# Substitutions in a nanobody against a Flavobacterium plasmid stabilization system protein

The target is a plasmid stabilization system protein from an unclassified Flavobacterium.

Target sequence: MVPKEIVWSTLSEIQFKTILEFYYYRNGNANYSMKFLSEVEDLLETLSKTPFIGRLTSNKFTRVIPVKKYLIFYEIRENTIEIVAFWDNRQDSEKRKVR

Starting nanobody, numbered sequentially along the chain: DVQLQASGGGSVQAGGSLRLSCVASQNFSNFAFLGWYRQVPGSQRERVALITSKIPLQAGSVEGRFTISRDNAKNSIYLQMNNLKPEDSAVYYCRARKRYSYWGQGTQVTVSS

Nothing here was measured: all structures and effects on binding were predicted by a model.

## Glutamate in place of both Ile55 and Leu57

In the binder's CDR2 loop, Ile55 lay against the target's Glu21, Tyr24 and Tyr25, and Leu57 against its Ala30 and Met34. Together, the substitutions seemed inconsequential for predicted binding, so the starting design stayed. The binder shifted, with Glu55 meeting the target's Tyr24 and Ala30 and Glu57 finding no lasting partner. New framework and CDR1 contacts may have offset the losses.

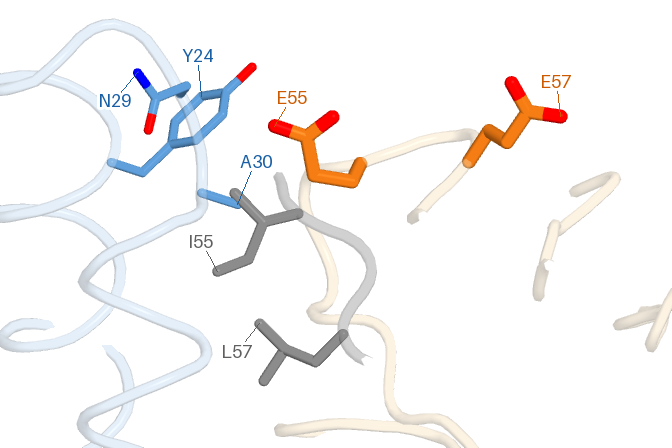
Glutamates at 55 and 57 near target Tyr24 and Ala30, with the old binder overlaid on the new pose (old side chains gray, new orange, target residues blue). Each close-up shows one of several predicted models, with close polar atoms joined by dashes; the text goes by what most predictions agree on, which may be fewer bonds.

## Alanine in place of Thr52, glutamate in place of Arg99, arginine in place of Ser101

Thr52 touched the target's Lys17 and hydrogen-bonded to its Glu21. In CDR3, Arg99 touched target Val7, bonded backbone to backbone with Trp8 and formed a salt bridge with Glu82, while Ser101 grazed target Glu5. The predicted verdict was a greatly impaired binder. No reliable pose emerged. A lost hydrogen bond and repulsion from Glu82 are plausible causes, though neither was isolated.

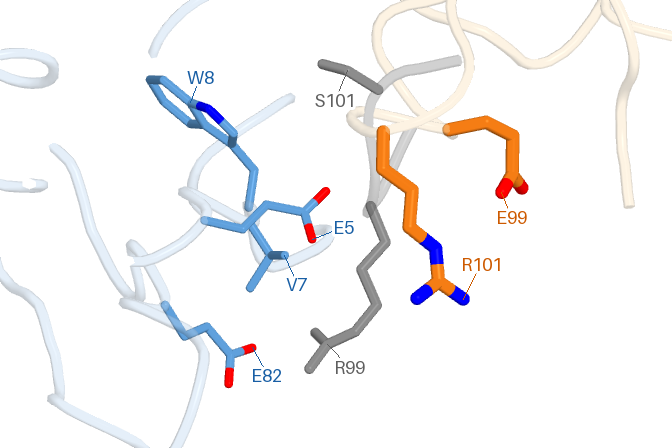
Glu99 and Arg101 overlaid on the earlier pose, near target Glu5, Val7, Trp8 and Glu82.

## Arginine in place of Lys54

Lys54, in CDR2, rested on the target's Glu21. Binding-wise, the variant was predicted to be essentially unchanged, and it was not kept. Arg54 also reached target Tyr25, but exchanging one long cation for another apparently added little.

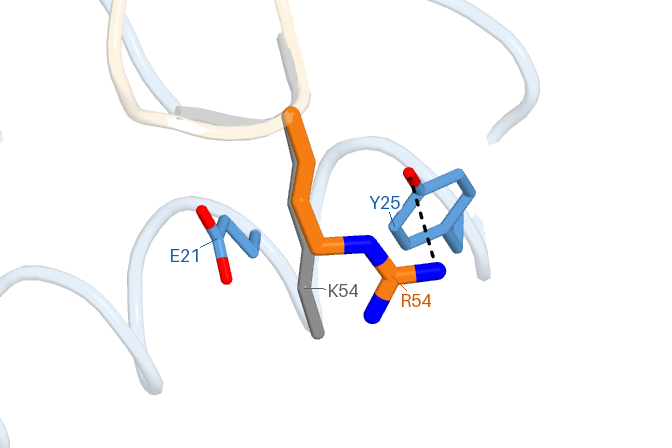
Arginine in place of Lys54, beside target Glu21 and Tyr25.

## Asparagine in place of Arg99

Arg99 met the target's Val7, Trp8 and Glu82. This variant and the best design so far were predicted to bind about equally, so arginine stayed. Asn99 lost the salt bridge but kept the backbone pairing, adding hydrogen bonds to the backbone of target Trp8 and, through its own backbone, to Glu13. The salt bridge therefore seemed replaceable.

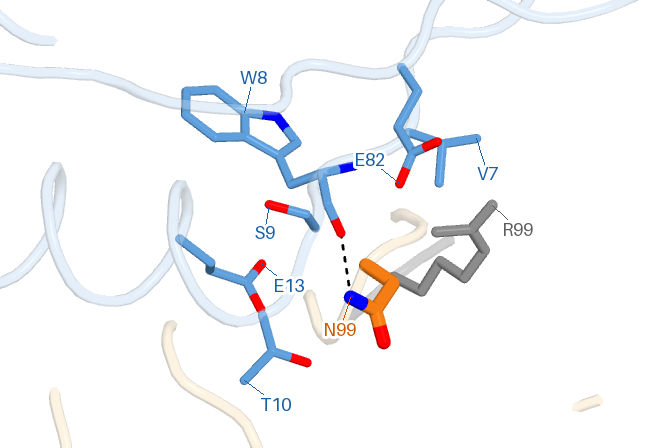
Asparagine in place of Arg99, near target Trp8, Glu13 and Glu82.

## Glutamate in place of Leu57, tyrosine in place of Gln58

Leu57 covered the target's Ala30 and Met34, and Gln58 only brushed Met34. The variant's computed affinity was far lower than that of the best design so far. It had no dependable pose. A charge suits this nonpolar patch poorly, but Glu57 had been tolerated alongside Glu55, so the tyrosine or the combination may have been responsible.

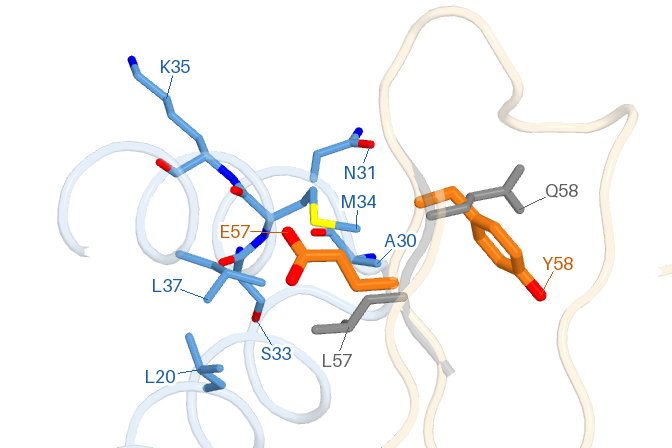
Glu57 and Tyr58 overlaid on the earlier pose, near target Ala30, Met34 and Leu37.

## Lysine in place of Ala32, phenylalanine in place of Arg99, tryptophan in place of Tyr100

Ala32, in CDR1, touched the target's Glu13. Arg99 ran along target Val7 and Trp8 and paired with Glu82, and Tyr100 lay on target Glu5 and Val7. The set appeared unfavorable to predicted binding. With no trustworthy pose, crowding by the bulkier groups was only a guess.

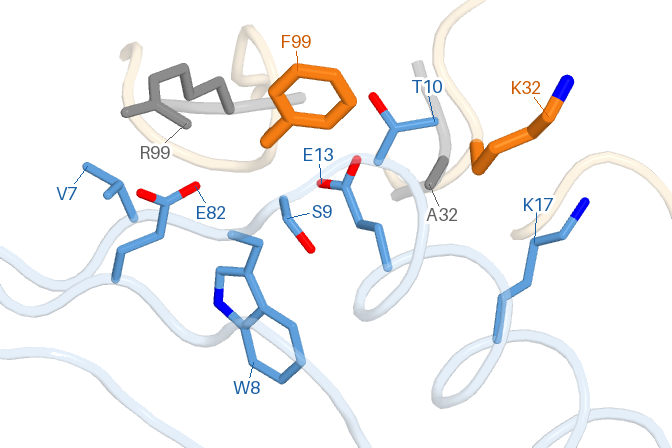
Lys32 and Phe99 overlaid on the earlier pose, near target Trp8, Glu13 and Lys17.

## Glycine in place of Ala32

Ala32 sat against the target's Glu13. The model's verdict was an improved binder, which became the best design so far. Gly32 hydrogen-bonded to Glu13 through its backbone, perhaps because removing the methyl group allowed a closer approach. The binder's framework Arg47 gained a salt bridge with target Asp42, while its Ser53 lost a hydrogen bond to Lys17 and its Arg97 a salt bridge with Glu13.

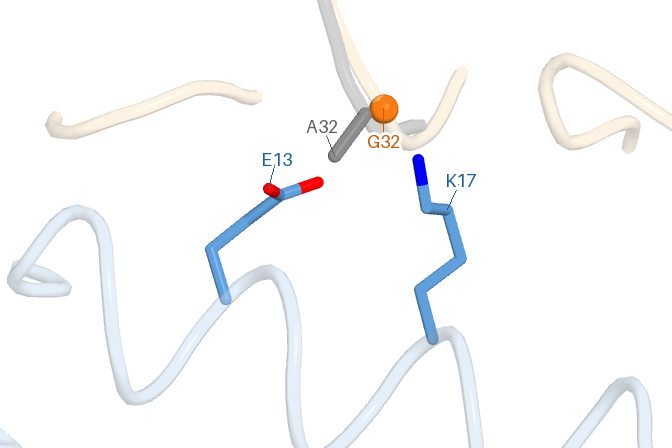
Glycine in place of Ala32, beside target Glu13 and Lys17.

## Serine in place of Pro56, lysine in place of Leu57, phenylalanine in place of Arg97

Pro56 skimmed the target's Tyr24 and Ala30, and Leu57 now lay on its Ala30 and Ser33. Arg97 touched target Trp8 and paired with Glu41. Predicted binding was severely impaired. Phe97 met target Trp8 and Glu13, but Ser56 and Lys57 made almost no contact, and the binder's Phe33 left target Glu13, Phe16 and Lys17. This loss of packing probably mattered, though no single substitution could be blamed.

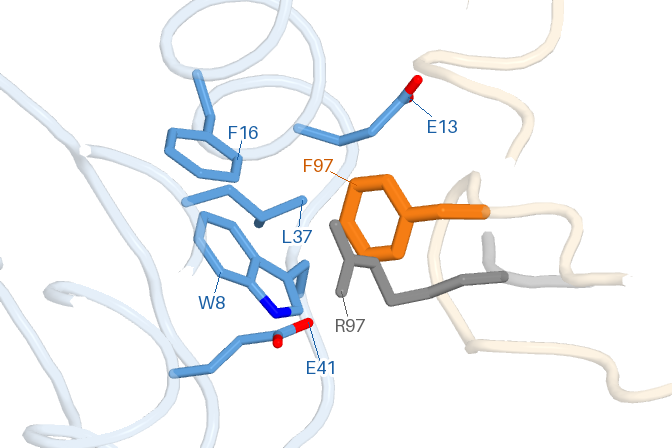
Phenylalanine in place of Arg97, near target Trp8, Glu13 and Glu41.

## Glutamine in place of Arg97

Arg97 spanned the target's Trp8 and Glu41. Set against the best design so far, the variant was expected to bind about the same, and it was not adopted. Gln97 hardly reached Trp8 and formed no salt bridge, suggesting that a positive charge here was dispensable.

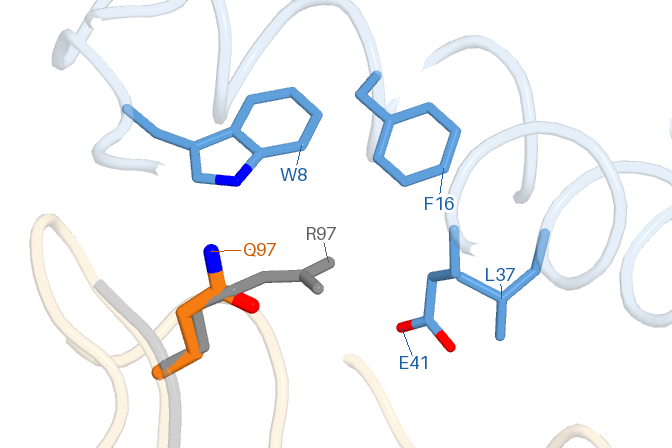
Glutamine in place of Arg97, near target Trp8 and Glu41.

## Arginine in place of Tyr100

Tyr100 rested on Glu5 and Val7 of a target strand. Modelled affinity stayed about the same, and tyrosine was retained. Arg100 kept that packing and added a salt bridge with Glu5. Exposed ion pairs often gain little because both charges must shed water, which may explain the result.

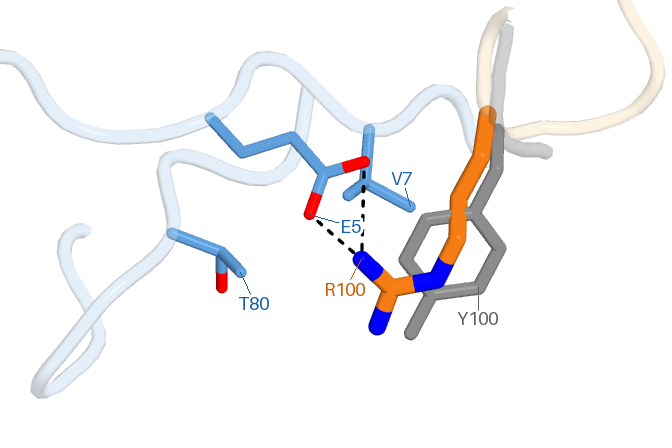
Arginine in place of Tyr100, beside target Glu5 and Val7.

## Aspartate in place of Gly32, lysine in place of Arg97

The backbone of Gly32 bonded to the target's Glu13, while Arg97 met its Trp8 and Glu41. The pair seemed unfavorable to computed binding. Lys97 touched Trp8 and formed a salt bridge with Glu13. Asp32 paired with target Lys17 but also brought a negative charge close to Glu13, a likely though unproven cause.

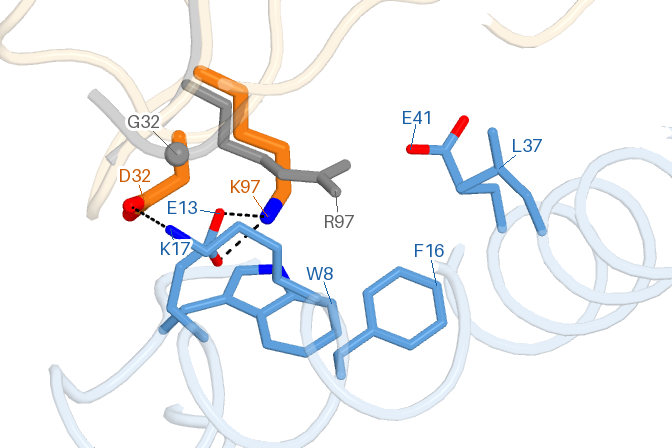
Asp32 and Lys97 near target Trp8, Glu13 and Lys17.

## Aspartate in place of Phe33, asparagine in place of Ser53

Phe33, in CDR1, nestled against Glu13, Phe16, Lys17 and Leu20 on a target helix. Ser53 had only slight contact with target Lys17 and Glu21. The predicted verdict was a much poorer binder. No credible pose was found. Trading a well-packed aromatic ring for a small acid was the likelier cause, although Asn53 was not tested separately.

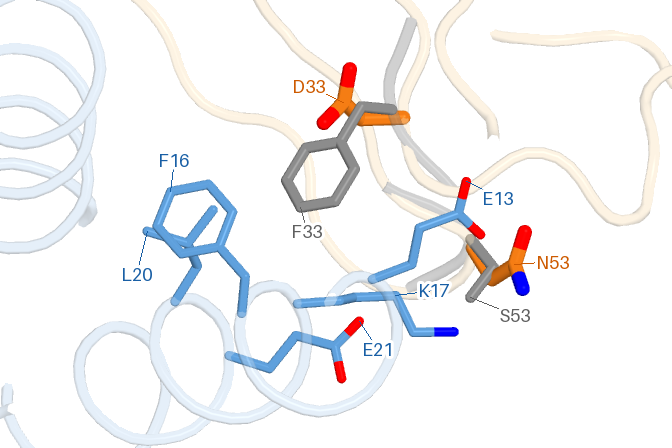
Asp33 and Asn53 near target Phe16, Lys17, Leu20 and Glu21.

## Serine in place of Gly32, methionine in place of Leu57

Gly32 hydrogen-bonded to the target's Glu13, and Leu57 touched its Ala30 and Ser33. Predicted binding improved, and both substitutions were carried forward. Ser32, still small and uncharged, sat against Glu13. Met57 reached across target Leu20, Glu21, Tyr24, Ala30 and Met34. Its flexible, nonpolar chain plausibly filled this patch better, but the credit belonged to the pair.

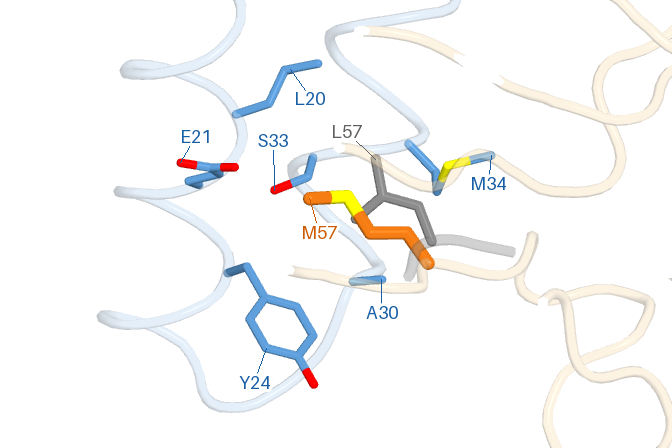
Methionine in place of Leu57, among target Leu20, Tyr24, Ala30 and Met34.

## Serine in place of Leu50, lysine in place of Arg97, serine in place of Arg99

Leu50, in CDR2, contacted the target's Leu37. Arg97 touched target Trp8, and Arg99 its Val7, Trp8 and Glu82. The variant was predicted to bind far more weakly than the best design so far. Its pose was uncertain. Both arginines had been individually replaceable, which cast suspicion on the lost hydrophobic contact at 50 without proving it.

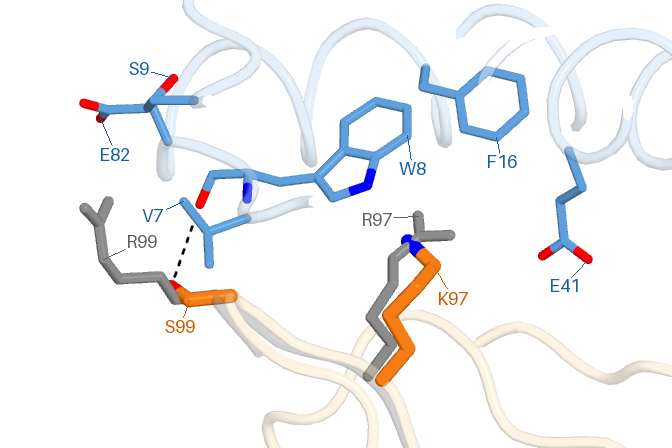
Lys97 and Ser99 near target Val7, Trp8 and Glu82.

## Arginine in place of Tyr100, with Ser32 and Met57 present

Tyr100 still lay on the target's Glu5 and Val7. The variant's expected affinity roughly matched that of the best design so far, which stayed. Arg100 again formed a salt bridge with Glu5. Other CDR3 contacts grew, perhaps offset by looser packing at the binder's Phe33 and Thr52.

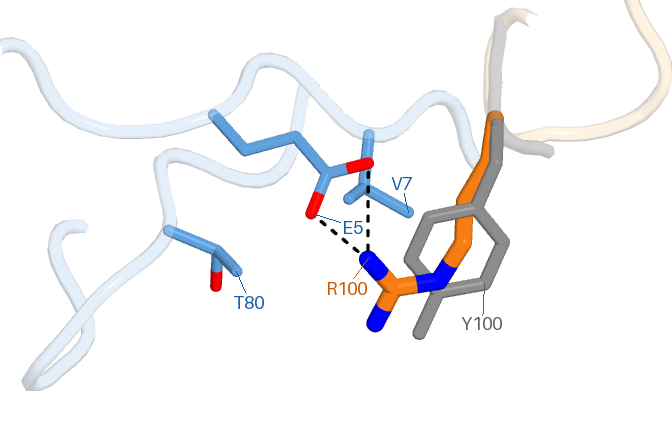
Arginine in place of Tyr100, near target Glu5, Val7 and Thr80.

## Lysine in place of Arg99

Arg99 retained its contacts with the target's Val7, Trp8 and Glu82. Lysine appeared unfavorable to predicted binding and was dropped. It kept the Val7 contact and Trp8 backbone pairing but missed Glu82. Asparagine had lost that salt bridge harmlessly, so the difference may have been that lysine gained no hydrogen bonds in return.

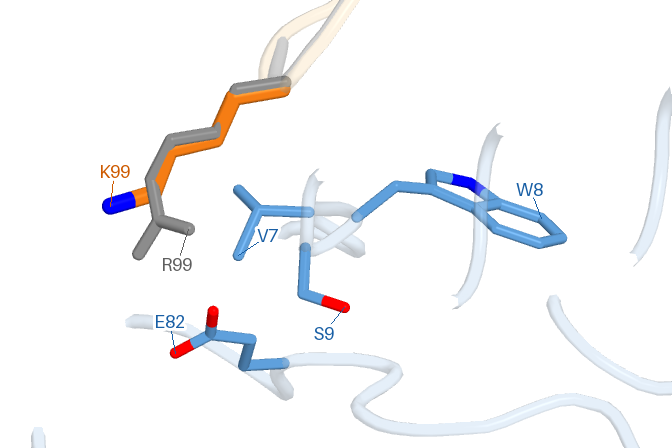
Lysine in place of Arg99, near target Val7, Trp8 and Glu82.

## Glutamine in place of Arg97, glycine in place of Arg99, arginine in place of Tyr100

Arg97 touched the target's Trp8, Arg99 its Val7, Trp8 and Glu82, and Tyr100 its Glu5 and Val7. The computed verdict was an improved binder, and all three substitutions were kept. Gln97 and the Gly99 backbone hydrogen-bonded to target Glu13, the Trp8 backbone pairing survived, and Arg100 formed a salt bridge with Glu5. Gln97 and Arg100 had each been neutral alone, and glycine was never isolated, so the gain may have come from their fitting together.

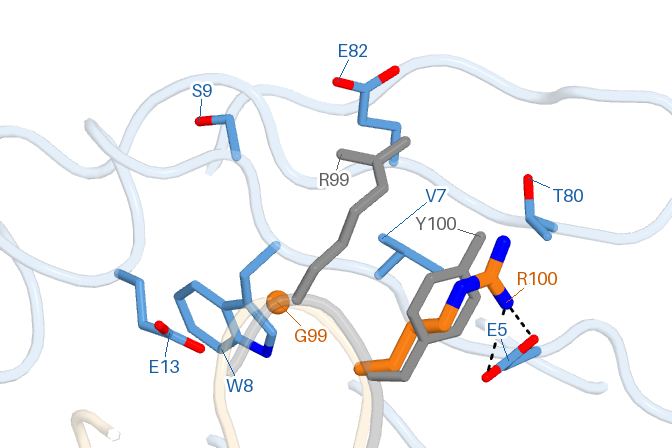
Gly99 and Arg100 near target Glu5, Val7, Trp8 and Glu13.

## What the predictions favor

The best design overall carried Ser32, Met57, Gln97, Gly99 and Arg100. It had a confidently modelled interface and was predicted to bind far better than the start.

Final sequence: DVQLQASGGGSVQAGGSLRLSCVASQNFSNFSFLGWYRQVPGSQRERVALITSKIPMQAGSVEGRFTISRDNAKNSIYLQMNNLKPEDSAVYYCRAQKGRSYWGQGTQVTVSS

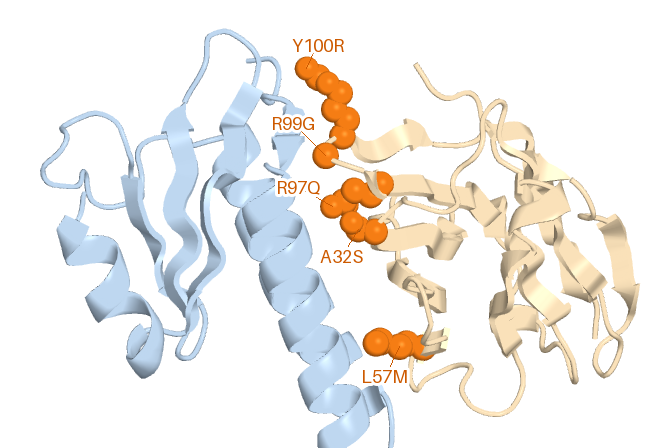
The final complex, with the target pale blue, the binder pale orange and the substituted side chains as orange spheres.

On the target's helices, the predictions favor nonpolar packing: the binder's Phe33 against Phe16 and Leu20, Leu50 against Leu37, Ile55 against Tyr24 and Tyr25, and Met57 between Leu20 and Met34. Polar partners complete this face, with the binder's Thr52 bonding to target Glu21 and its Tyr37, Arg47 and Arg95 meeting target Glu41.

Around the target's Glu13, they favor uncharged hydrogen-bond donors: a small residue at binder position 32, glutamine at 97 and the backbone at 99, which also pairs with target Trp8. Tyrosine or arginine at 100 can cover target Glu5 and Val7, although adding a salt bridge there brought no predicted gain alone.

They disfavor lysine at binder position 99. With less certainty, because these substitutions came in combinations, they also disfavor charged residues at 32 and 57 and small polar replacements for Phe33 or Leu50.